# Substitutions in a minibinder against a Bacillus YopX domain protein

The target was a YopX protein domain-containing protein from Bacillus.

Target sequence: MNIVIRYVFKHRATGNIEIKKYSIGQLEERVSKKLSPCFDSDEYELVERNLYTGREDVKDNSIYQGDVILDLIKNQIGIICYDRHQANFKVVPISMYLANAGNGGWTGYHLRSTVPLEVVGNIYQSPLKGEEQ

Starting binder sequence: SKTEFQLRVIKNMAAGVNERTYRTYIQQIKPFLKIPGIYPGLLRIARKNGFSKSKIDFLKKVARE

Modelled complex:
């Protein structure tokens, strides 16, 4: 199975984000195998589930709903969103994403196009430690 | 609030990206830098997190346009 779900947990006291990825097979086996303690801990709340899009970026990173990407042809930053009306993933330009307070997944362009993309982050994590160190 | 959401997303993006991506990103959010609170908030975060002089100067340049 190539279906993978990315779970986003937030620590209630600190706000720290934990990200855990499981294939559908791993989830189906969870009765006999343990998943992350974040699922069972009172200290963490699940804030989002991100679907794997089935696509990889130019560096072979898997692309998930909620990822921030650079479209290398358009030279534009966008957010990967799921459009429930068309049942597909879209690249929503960051300006539109911000203007709609994150509710504009239907206003982007179709991810199915074979356009080289680079995953440059996600909307959940602040990588404060990495810049200029 | 909408402004708080916008600043939070903008902050997370600006903090973790390379110079090319940063410049592209700042240009794309240029209209939002005019919203009260966004530019001062982003500038404060950039200084607190030790952004390079190049990144800070570029932010200032785009905000003036």
């Amino acid at each position: 199975m190539n279906i993978v779900i990315r779970y986003v947990f937030k620590h209630r006291a600190t706000g720290n984000i934990e990200i855990k990825k499981y294939s559908i097979g791993q989830l189906e086996e969870r009765v006999s195998k343990k998943l992350s303690p974040c699922f069972d801990s009172d200290e963490y709340e699940l804030v989002e589930r991100n679907l794997y899009t089935g696509r990889e970026d130019v560096k072979d990173n898997s692309i998930y709903q909620g990822d921030v990407i650079l479209d290398l042809i358009k030279n534009q930053i966008g957010i990967i969103c799921y459009d429930r009306h068309q049942a597909n993933f879209k690249v929503v330009p960051i300006s539109m994403y911000l203007a709609n307070a994150g509710n504009g997944g239907w206003t982007g362009y179709h991810l199915r196009s074979t356009v080289p993309l680079e995953v440059v982050g996600n909307i959940y994590q602040s990588p404060l430690k990495g810049e200029e160190q | 609030s909408k402004t708080e959401f916008q600043l939070r997303v903008i902050k997370n993006m600006a903090a973790g990206v390379n110079e090319r991506t940063y410049r592209t990103y700042i240009q794309q959010i240029k209209p939002f830098l005019k919203i009260p609170g966004i530019y001062p908030g982003l500038l404060r975060i950039a200084r607190k997190n030790g952004f390079s002089k190049s990144k800070i100067d570029f932010l200032k340049k785009v905000a003036r346009e």

Binding was never measured; every structure and outcome here came from computational prediction.

## The second helix

The starting binder was the first template, the best design so far, on which variants were built and judged. Threonine 21 to lysine replaced a small residue resting on target Val120. The variant ranked far lower and had no reliable placement. A long, charged side chain may have been hard to accommodate in this template.

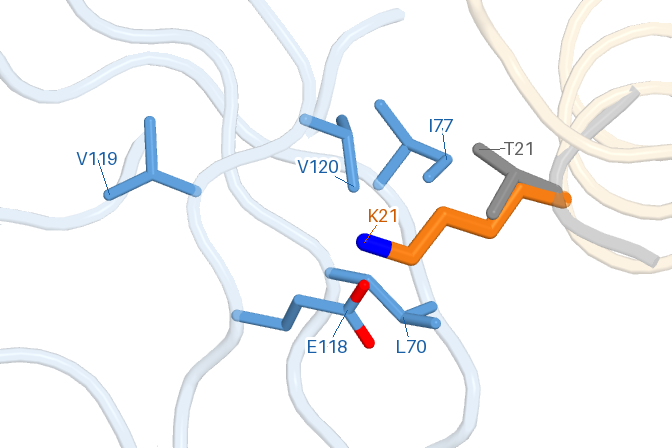
Threonine 21 to lysine, overlaid on the template pose near target Glu118 and Val120, with the old side chain gray, the new orange and target residues blue. Here and below, any dashes link polar atoms that lie close in one sampled model; some don't hold up in repeat predictions, and the text doesn't count them.

Glutamine 28 to leucine altered a residue that touched target Gln76, Ile77 and Ile94 and hydrogen-bonded to the Ile77 backbone. The modelled interaction got weaker, and the pose was uncertain. Leucine's side chain cannot form that bond, a likely cost.

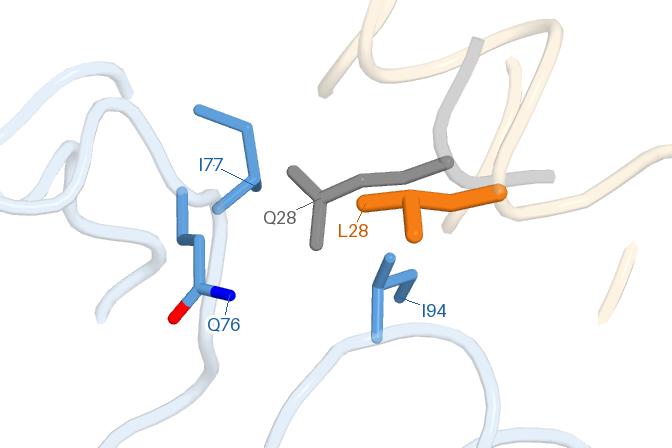
Glutamine 28 to leucine beside target Gln76, Ile77 and Ile94.

## Around target Leu98 and Ser126

One variant combined glutamine 6 to methionine, phenylalanine 32 to leucine and lysine 55 to glycine. Binder Gln6 had touched target Leu98 and hydrogen-bonded to its backbone, Phe32 had covered target Ser95, Leu98 and Ala99, and Lys55 had no lasting partner. The combination was predicted to impair binding. No dependable pose emerged, and no single substitution could be blamed.

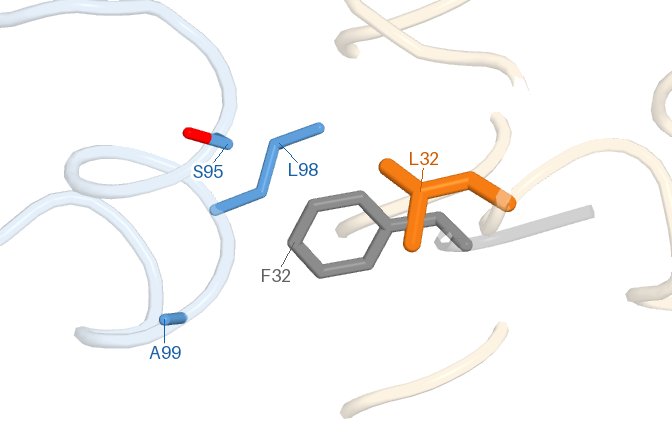
Phenylalanine 32 to leucine beside target Ser95, Leu98 and Ala99.

Asparagine 12 to phenylalanine changed a first-helix residue lying against target Gln125 and Ser126. It was inferior by the score, with the complex poorly defined. An aromatic ring plausibly suited this polar loop less than an amide did.

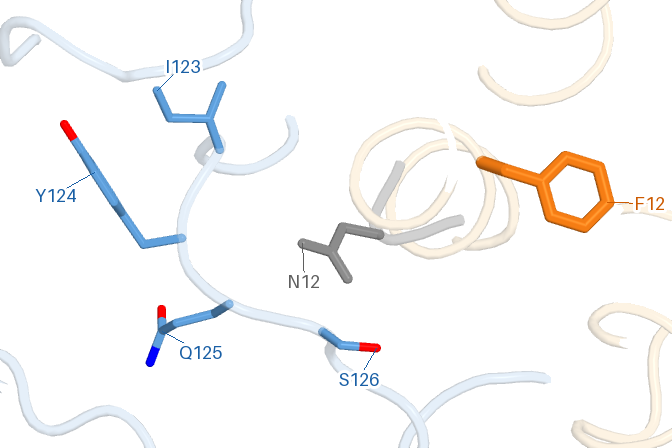
Asparagine 12 to phenylalanine, overlaid on the template pose near target Gln125 and Ser126.

## The binder's outlying loop

Phenylalanine 51 to histidine affected a loop residue with no consistent target contact. The variant ranked lower and could not be placed with confidence. The contacts offered no explanation.

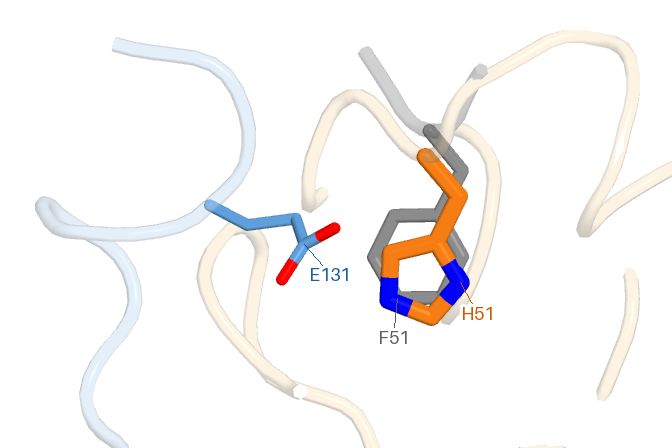
Phenylalanine 51 to histidine, overlaid on the template pose near target Glu131.

Phenylalanine 51 to arginine put a charge at the same site. This was predicted to diminish binding, again leaving the pose unclear. Both replacements were more polar, so phenylalanine perhaps supported the binder's own fold.

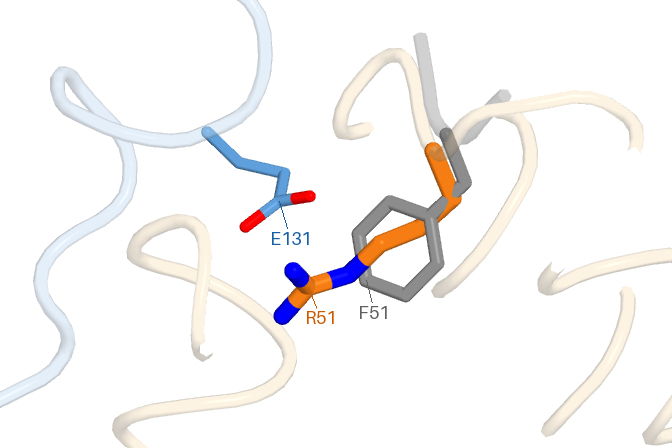
Phenylalanine 51 to arginine, overlaid on the template pose near target Glu131.

Next door, glycine 50 to aspartate changed another residue without a regular target partner. The modelled interaction weakened, and no clear arrangement emerged. Glycine allows unusual backbone angles, which this loop may have needed.

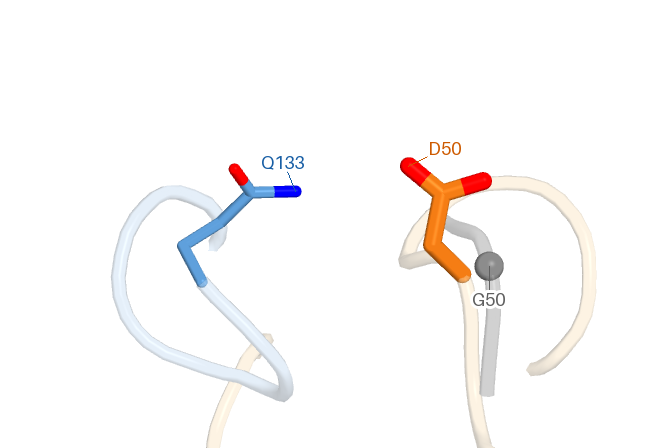
Glycine 50 to aspartate, overlaid on the template pose near target Gln133.

## The faces against target Ile77, Tyr97 and Leu98

Phenylalanine 5 to tryptophan enlarged a first-helix ring that sat against target Tyr97, Ala101 and Gly102. It ranked lower, with an unreliable pose. The larger ring possibly fitted that surface less well.

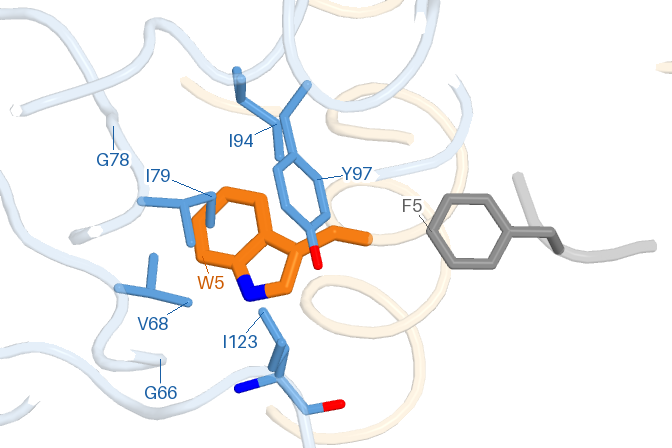
Phenylalanine 5 to tryptophan, overlaid on the template pose with target Val68, Ile94 and Tyr97.

Tyrosine 25 to phenylalanine removed the hydroxyl from a second-helix ring touching target Ile77 and Ile94. This was predicted to improve binding, and the variant became the template. Phe25 kept the Ile77 contact and binder Thr21 gained one, while binder Asn12 stopped packing against target Ser126. A hydroxyl is costly to bury without a hydrogen-bond partner, so the plain ring probably suited this nonpolar patch better.

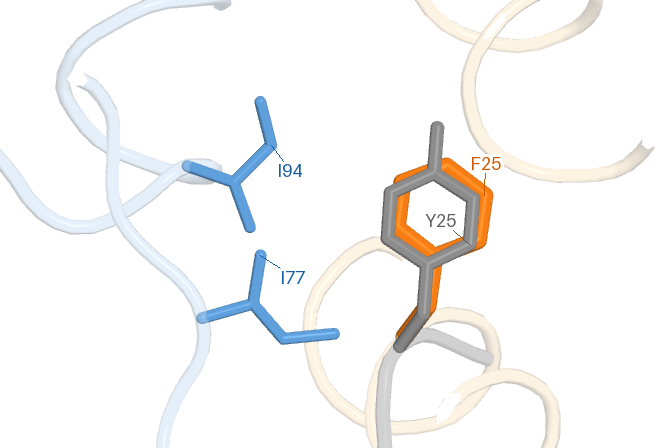
Tyrosine 25 to phenylalanine beside target Ile77 and Ile94.

Isoleucine 10 to valine shortened a first-helix residue that leaned on target Leu98. The result was inferior by the score. Valine still reached Leu98 but, being one carbon smaller, presumably covered less of it.

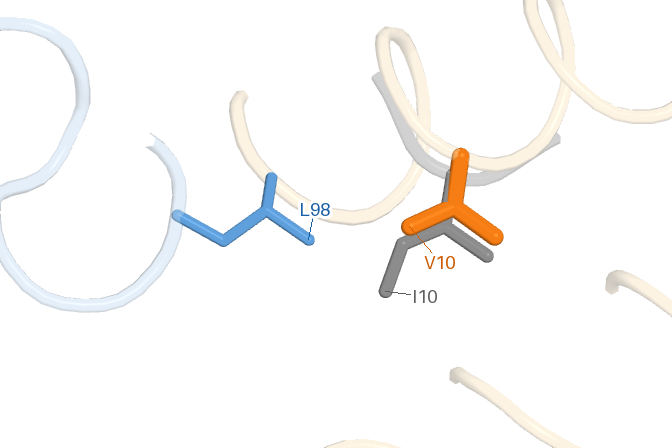
Isoleucine 10 to valine beside target Leu98.

Phenylalanine 5 to threonine, glutamine 6 to isoleucine and asparagine 49 to phenylalanine came together. The first two positions had held the target around Tyr97 and Leu98; Asn49, in the third helix, had only grazed target Leu128. The variant ranked lower. Phe49 met target Leu128 and Glu131, but Thr5 and Ile6 made no sustained contact, and binder Lys2, Val9 and Ile10 each lost an interaction. The new packing apparently could not offset a loosened first helix.

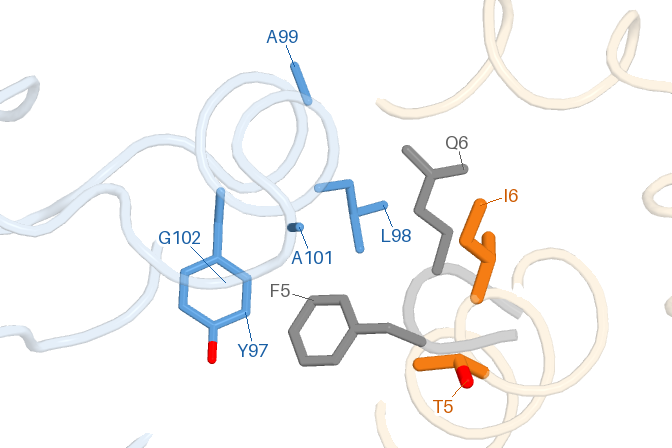
Phenylalanine 5 to threonine and glutamine 6 to isoleucine near target Tyr97 and Leu98.

Threonine 24 to isoleucine replaced a small, polar second-helix residue that touched target Ile77. The modelled interaction got much stronger, and the substitution joined Phe25 in the template. Ile24 reached target Leu70 and Asn75 as well as Ile77, although binder Asn12 lost touch with target Gln125. The larger hydrocarbon side chain likely shielded more of the target's leucine and isoleucine from water.

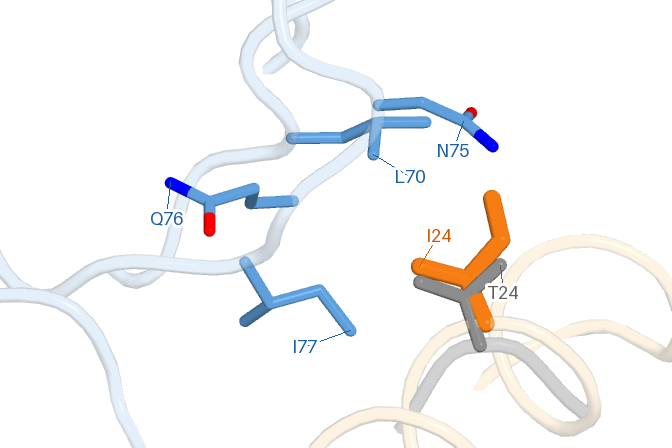
Threonine 24 to isoleucine beside target Leu70, Asn75 and Ile77.

Phenylalanine 5 to glutamine put an amide where the ring had met target Tyr97, Ala101 and Gly102. It was predicted to diminish binding greatly. Gln5 merely brushed Ala101, and binder Lys2 no longer packed against target Ala99, suggesting that the ring helped seat this end of the helix.

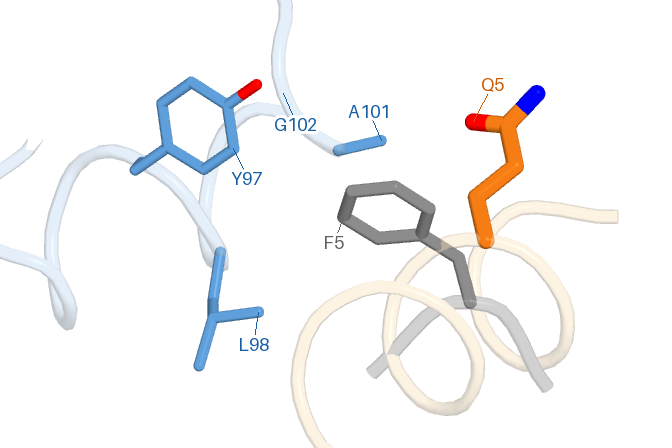
Phenylalanine 5 to glutamine near target Tyr97, Ala101 and Gly102.

## Hydrogen bonds to the target backbone

Glutamine 28 to tryptophan introduced bulk where the amide had bonded to the backbone of target Ile77. The variant ranked far lower and lacked a trustworthy pose. As with leucine, losing the amide probably mattered, perhaps compounded here by crowding.

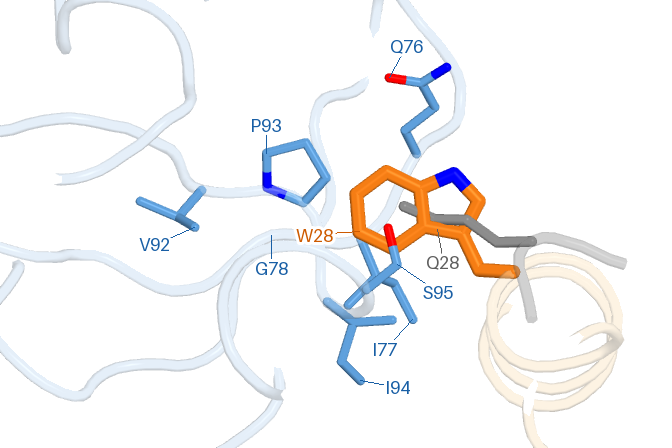
Glutamine 28 to tryptophan near target Gln76, Ile77 and Ile94.

Lysine 2 to glycine stripped the side chain from a first-helix residue that touched target Ala99 and hydrogen-bonded to its backbone. By the score, it was far inferior. Gly2 held no stable contact, and binder Ile29 lost its packing against target Leu98. Lysine may have pinned the helix tip, and glycine also tends to fray helices.

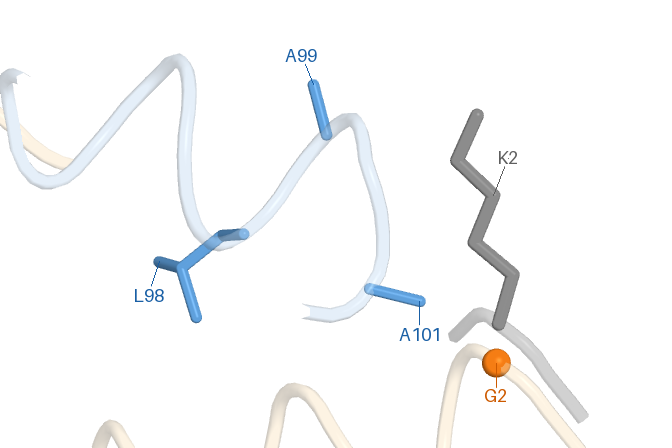
Lysine 2 to glycine near target Leu98, Ala99 and Ala101.

## The target's strands and neighbouring surfaces

Lysine 11 to histidine and methionine 13 to valine, both in the first helix, accompanied threonine 21 to lysine. Lys11 had skimmed target Glu132, Met13 had touched target Val68 and Ile77, and Thr21 had touched target Ile77 and Val120. Together they were predicted to boost binding, and all three entered the template.

The binder shifted. Lys21 lay along target Leu70 and Val120 and formed a salt bridge with Glu118, Val13 kept target Val68, and His11 just grazed target Ser126. Binder Asn12 regained target Gln125 and hydrogen-bonded to the Ile123 backbone, binder Lys2 moved its packing from target Ala99 to Ala101, and binder Ile24 lost target Leu70 and Ile77. Lysine can lay its carbon chain on nonpolar residues while its tip pairs with an acid. Yet Lys21 alone had ranked far lower in the starting binder, so its value probably depended on its surroundings, and no one substitution could claim the gain.

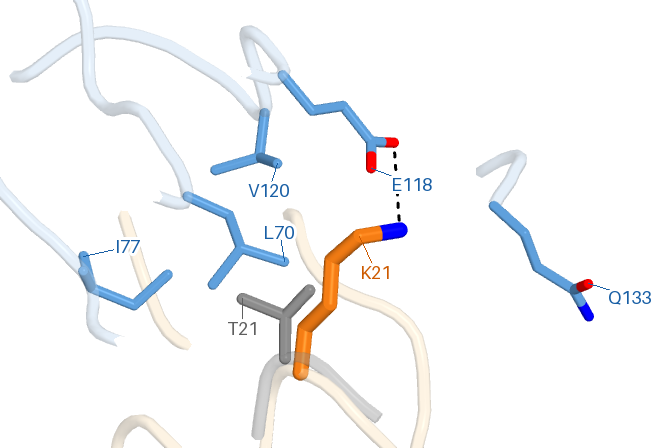
Threonine 21 to lysine beside target Leu70, Glu118 and Val120.

Another variant joined asparagine 12 to tyrosine, valine 13 to phenylalanine and isoleucine 24 to glutamine. Asn12 had hydrogen-bonded to target Ile123 and Ser126, Val13 had touched target Val68, and Ile24 had met target Asn75. The modelled interaction became much weaker, with no well-defined complex. Lost hydrogen bonds, added bulk or restored polarity at position 24 could each have contributed.

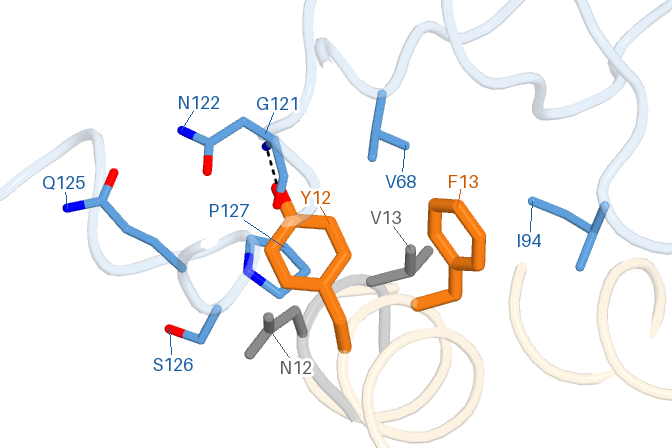
Asparagine 12 to tyrosine and valine 13 to phenylalanine near target Val68, Gln125 and Ser126.

Lysine 2 to methionine, isoleucine 10 to tyrosine and glutamine 28 to methionine changed the partners of target Ala99, Leu98 and Ile77, respectively. They were predicted to impair binding severely, and the binder's position was uncertain. The methionines probably could not replace the hydrogen bonds to the target backbone, though tyrosine's share was unknown.

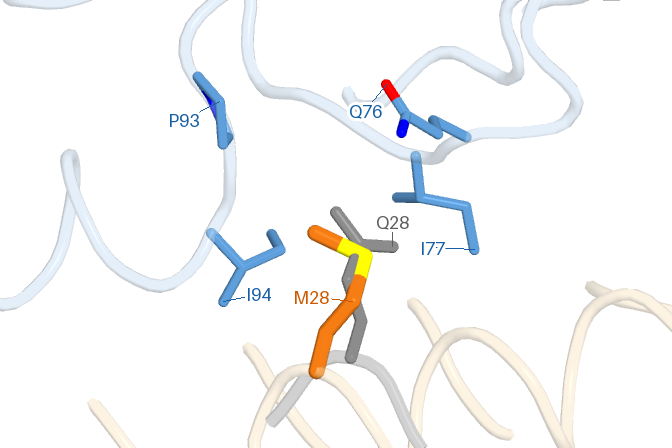
Glutamine 28 to methionine near target Gln76, Ile77 and Ile94.

Phenylalanine 5 to methionine came with lysine 21 to arginine and isoleucine 29 to phenylalanine. The old residues had respectively covered the target's Tyr97 patch, paired with its Glu118 and touched its Ile94. This variant ranked far lower, without a convincing pose. Other losses of Phe5 had also fared poorly, but these three effects could not be separated.

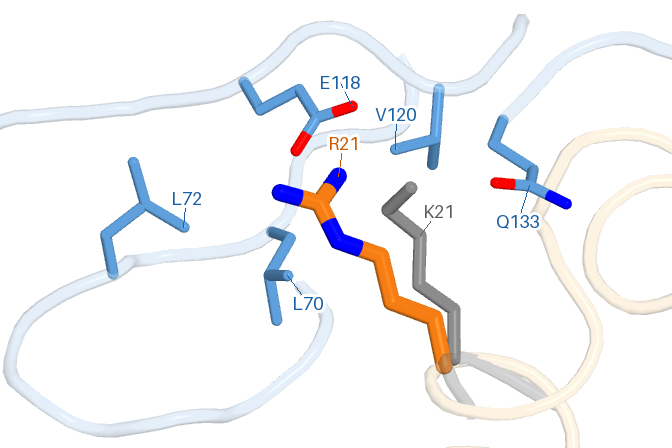
Lysine 21 to arginine, overlaid on the template pose near target Leu70, Glu118 and Val120.

## The whole interface

The best design carried His11, Val13, Lys21, Ile24 and Phe25. It ranked far higher than the start, and its interface was predicted with confidence.

Final binder sequence: SKTEFQLRVIHNVAAGVNERKYRIFIQQIKPFLKIPGIYPGLLRIARKNGFSKSKIDFLKKVARE

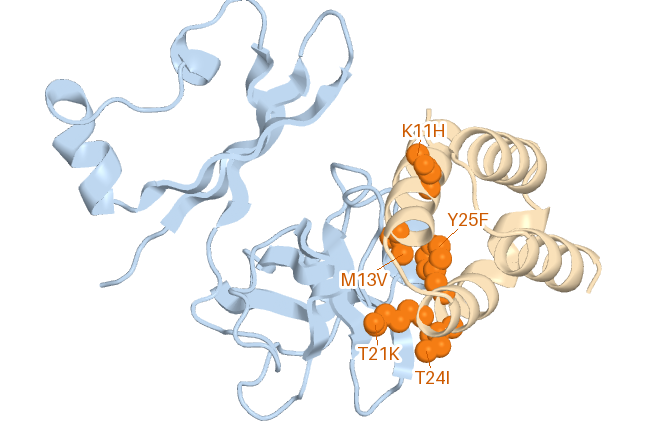
The final complex, with the target pale blue, the binder pale orange and side chains differing from the start as orange spheres.

The predictions favored two binder helices with closely fitted nonpolar side chains: Phe5 against target Tyr97, Ile10 against target Leu98, Phe25 against target Ile77 and Ile94, and isoleucine over threonine at position 24. Binder Val9, Val13, Ile29 and Phe32 extended this surface, though none was tested alone.

They also favored polar residues able to bond to the target backbone. Binder Lys2, Gln6, Asn12 and Gln28 reached target Ala99, Leu98, the Ile123 to Ser126 loop and Ile77, respectively. Binder Lys21, opposite target Glu118, was favored only alongside other substitutions.

The predictions argued against trading those hydrogen bonds for hydrophobic bulk, removing the Lys2 side chain, replacing Phe5 or shortening Ile10. They also disfavored the changes tried at binder Gly50 and Phe51, even though neither residue steadily touched the target.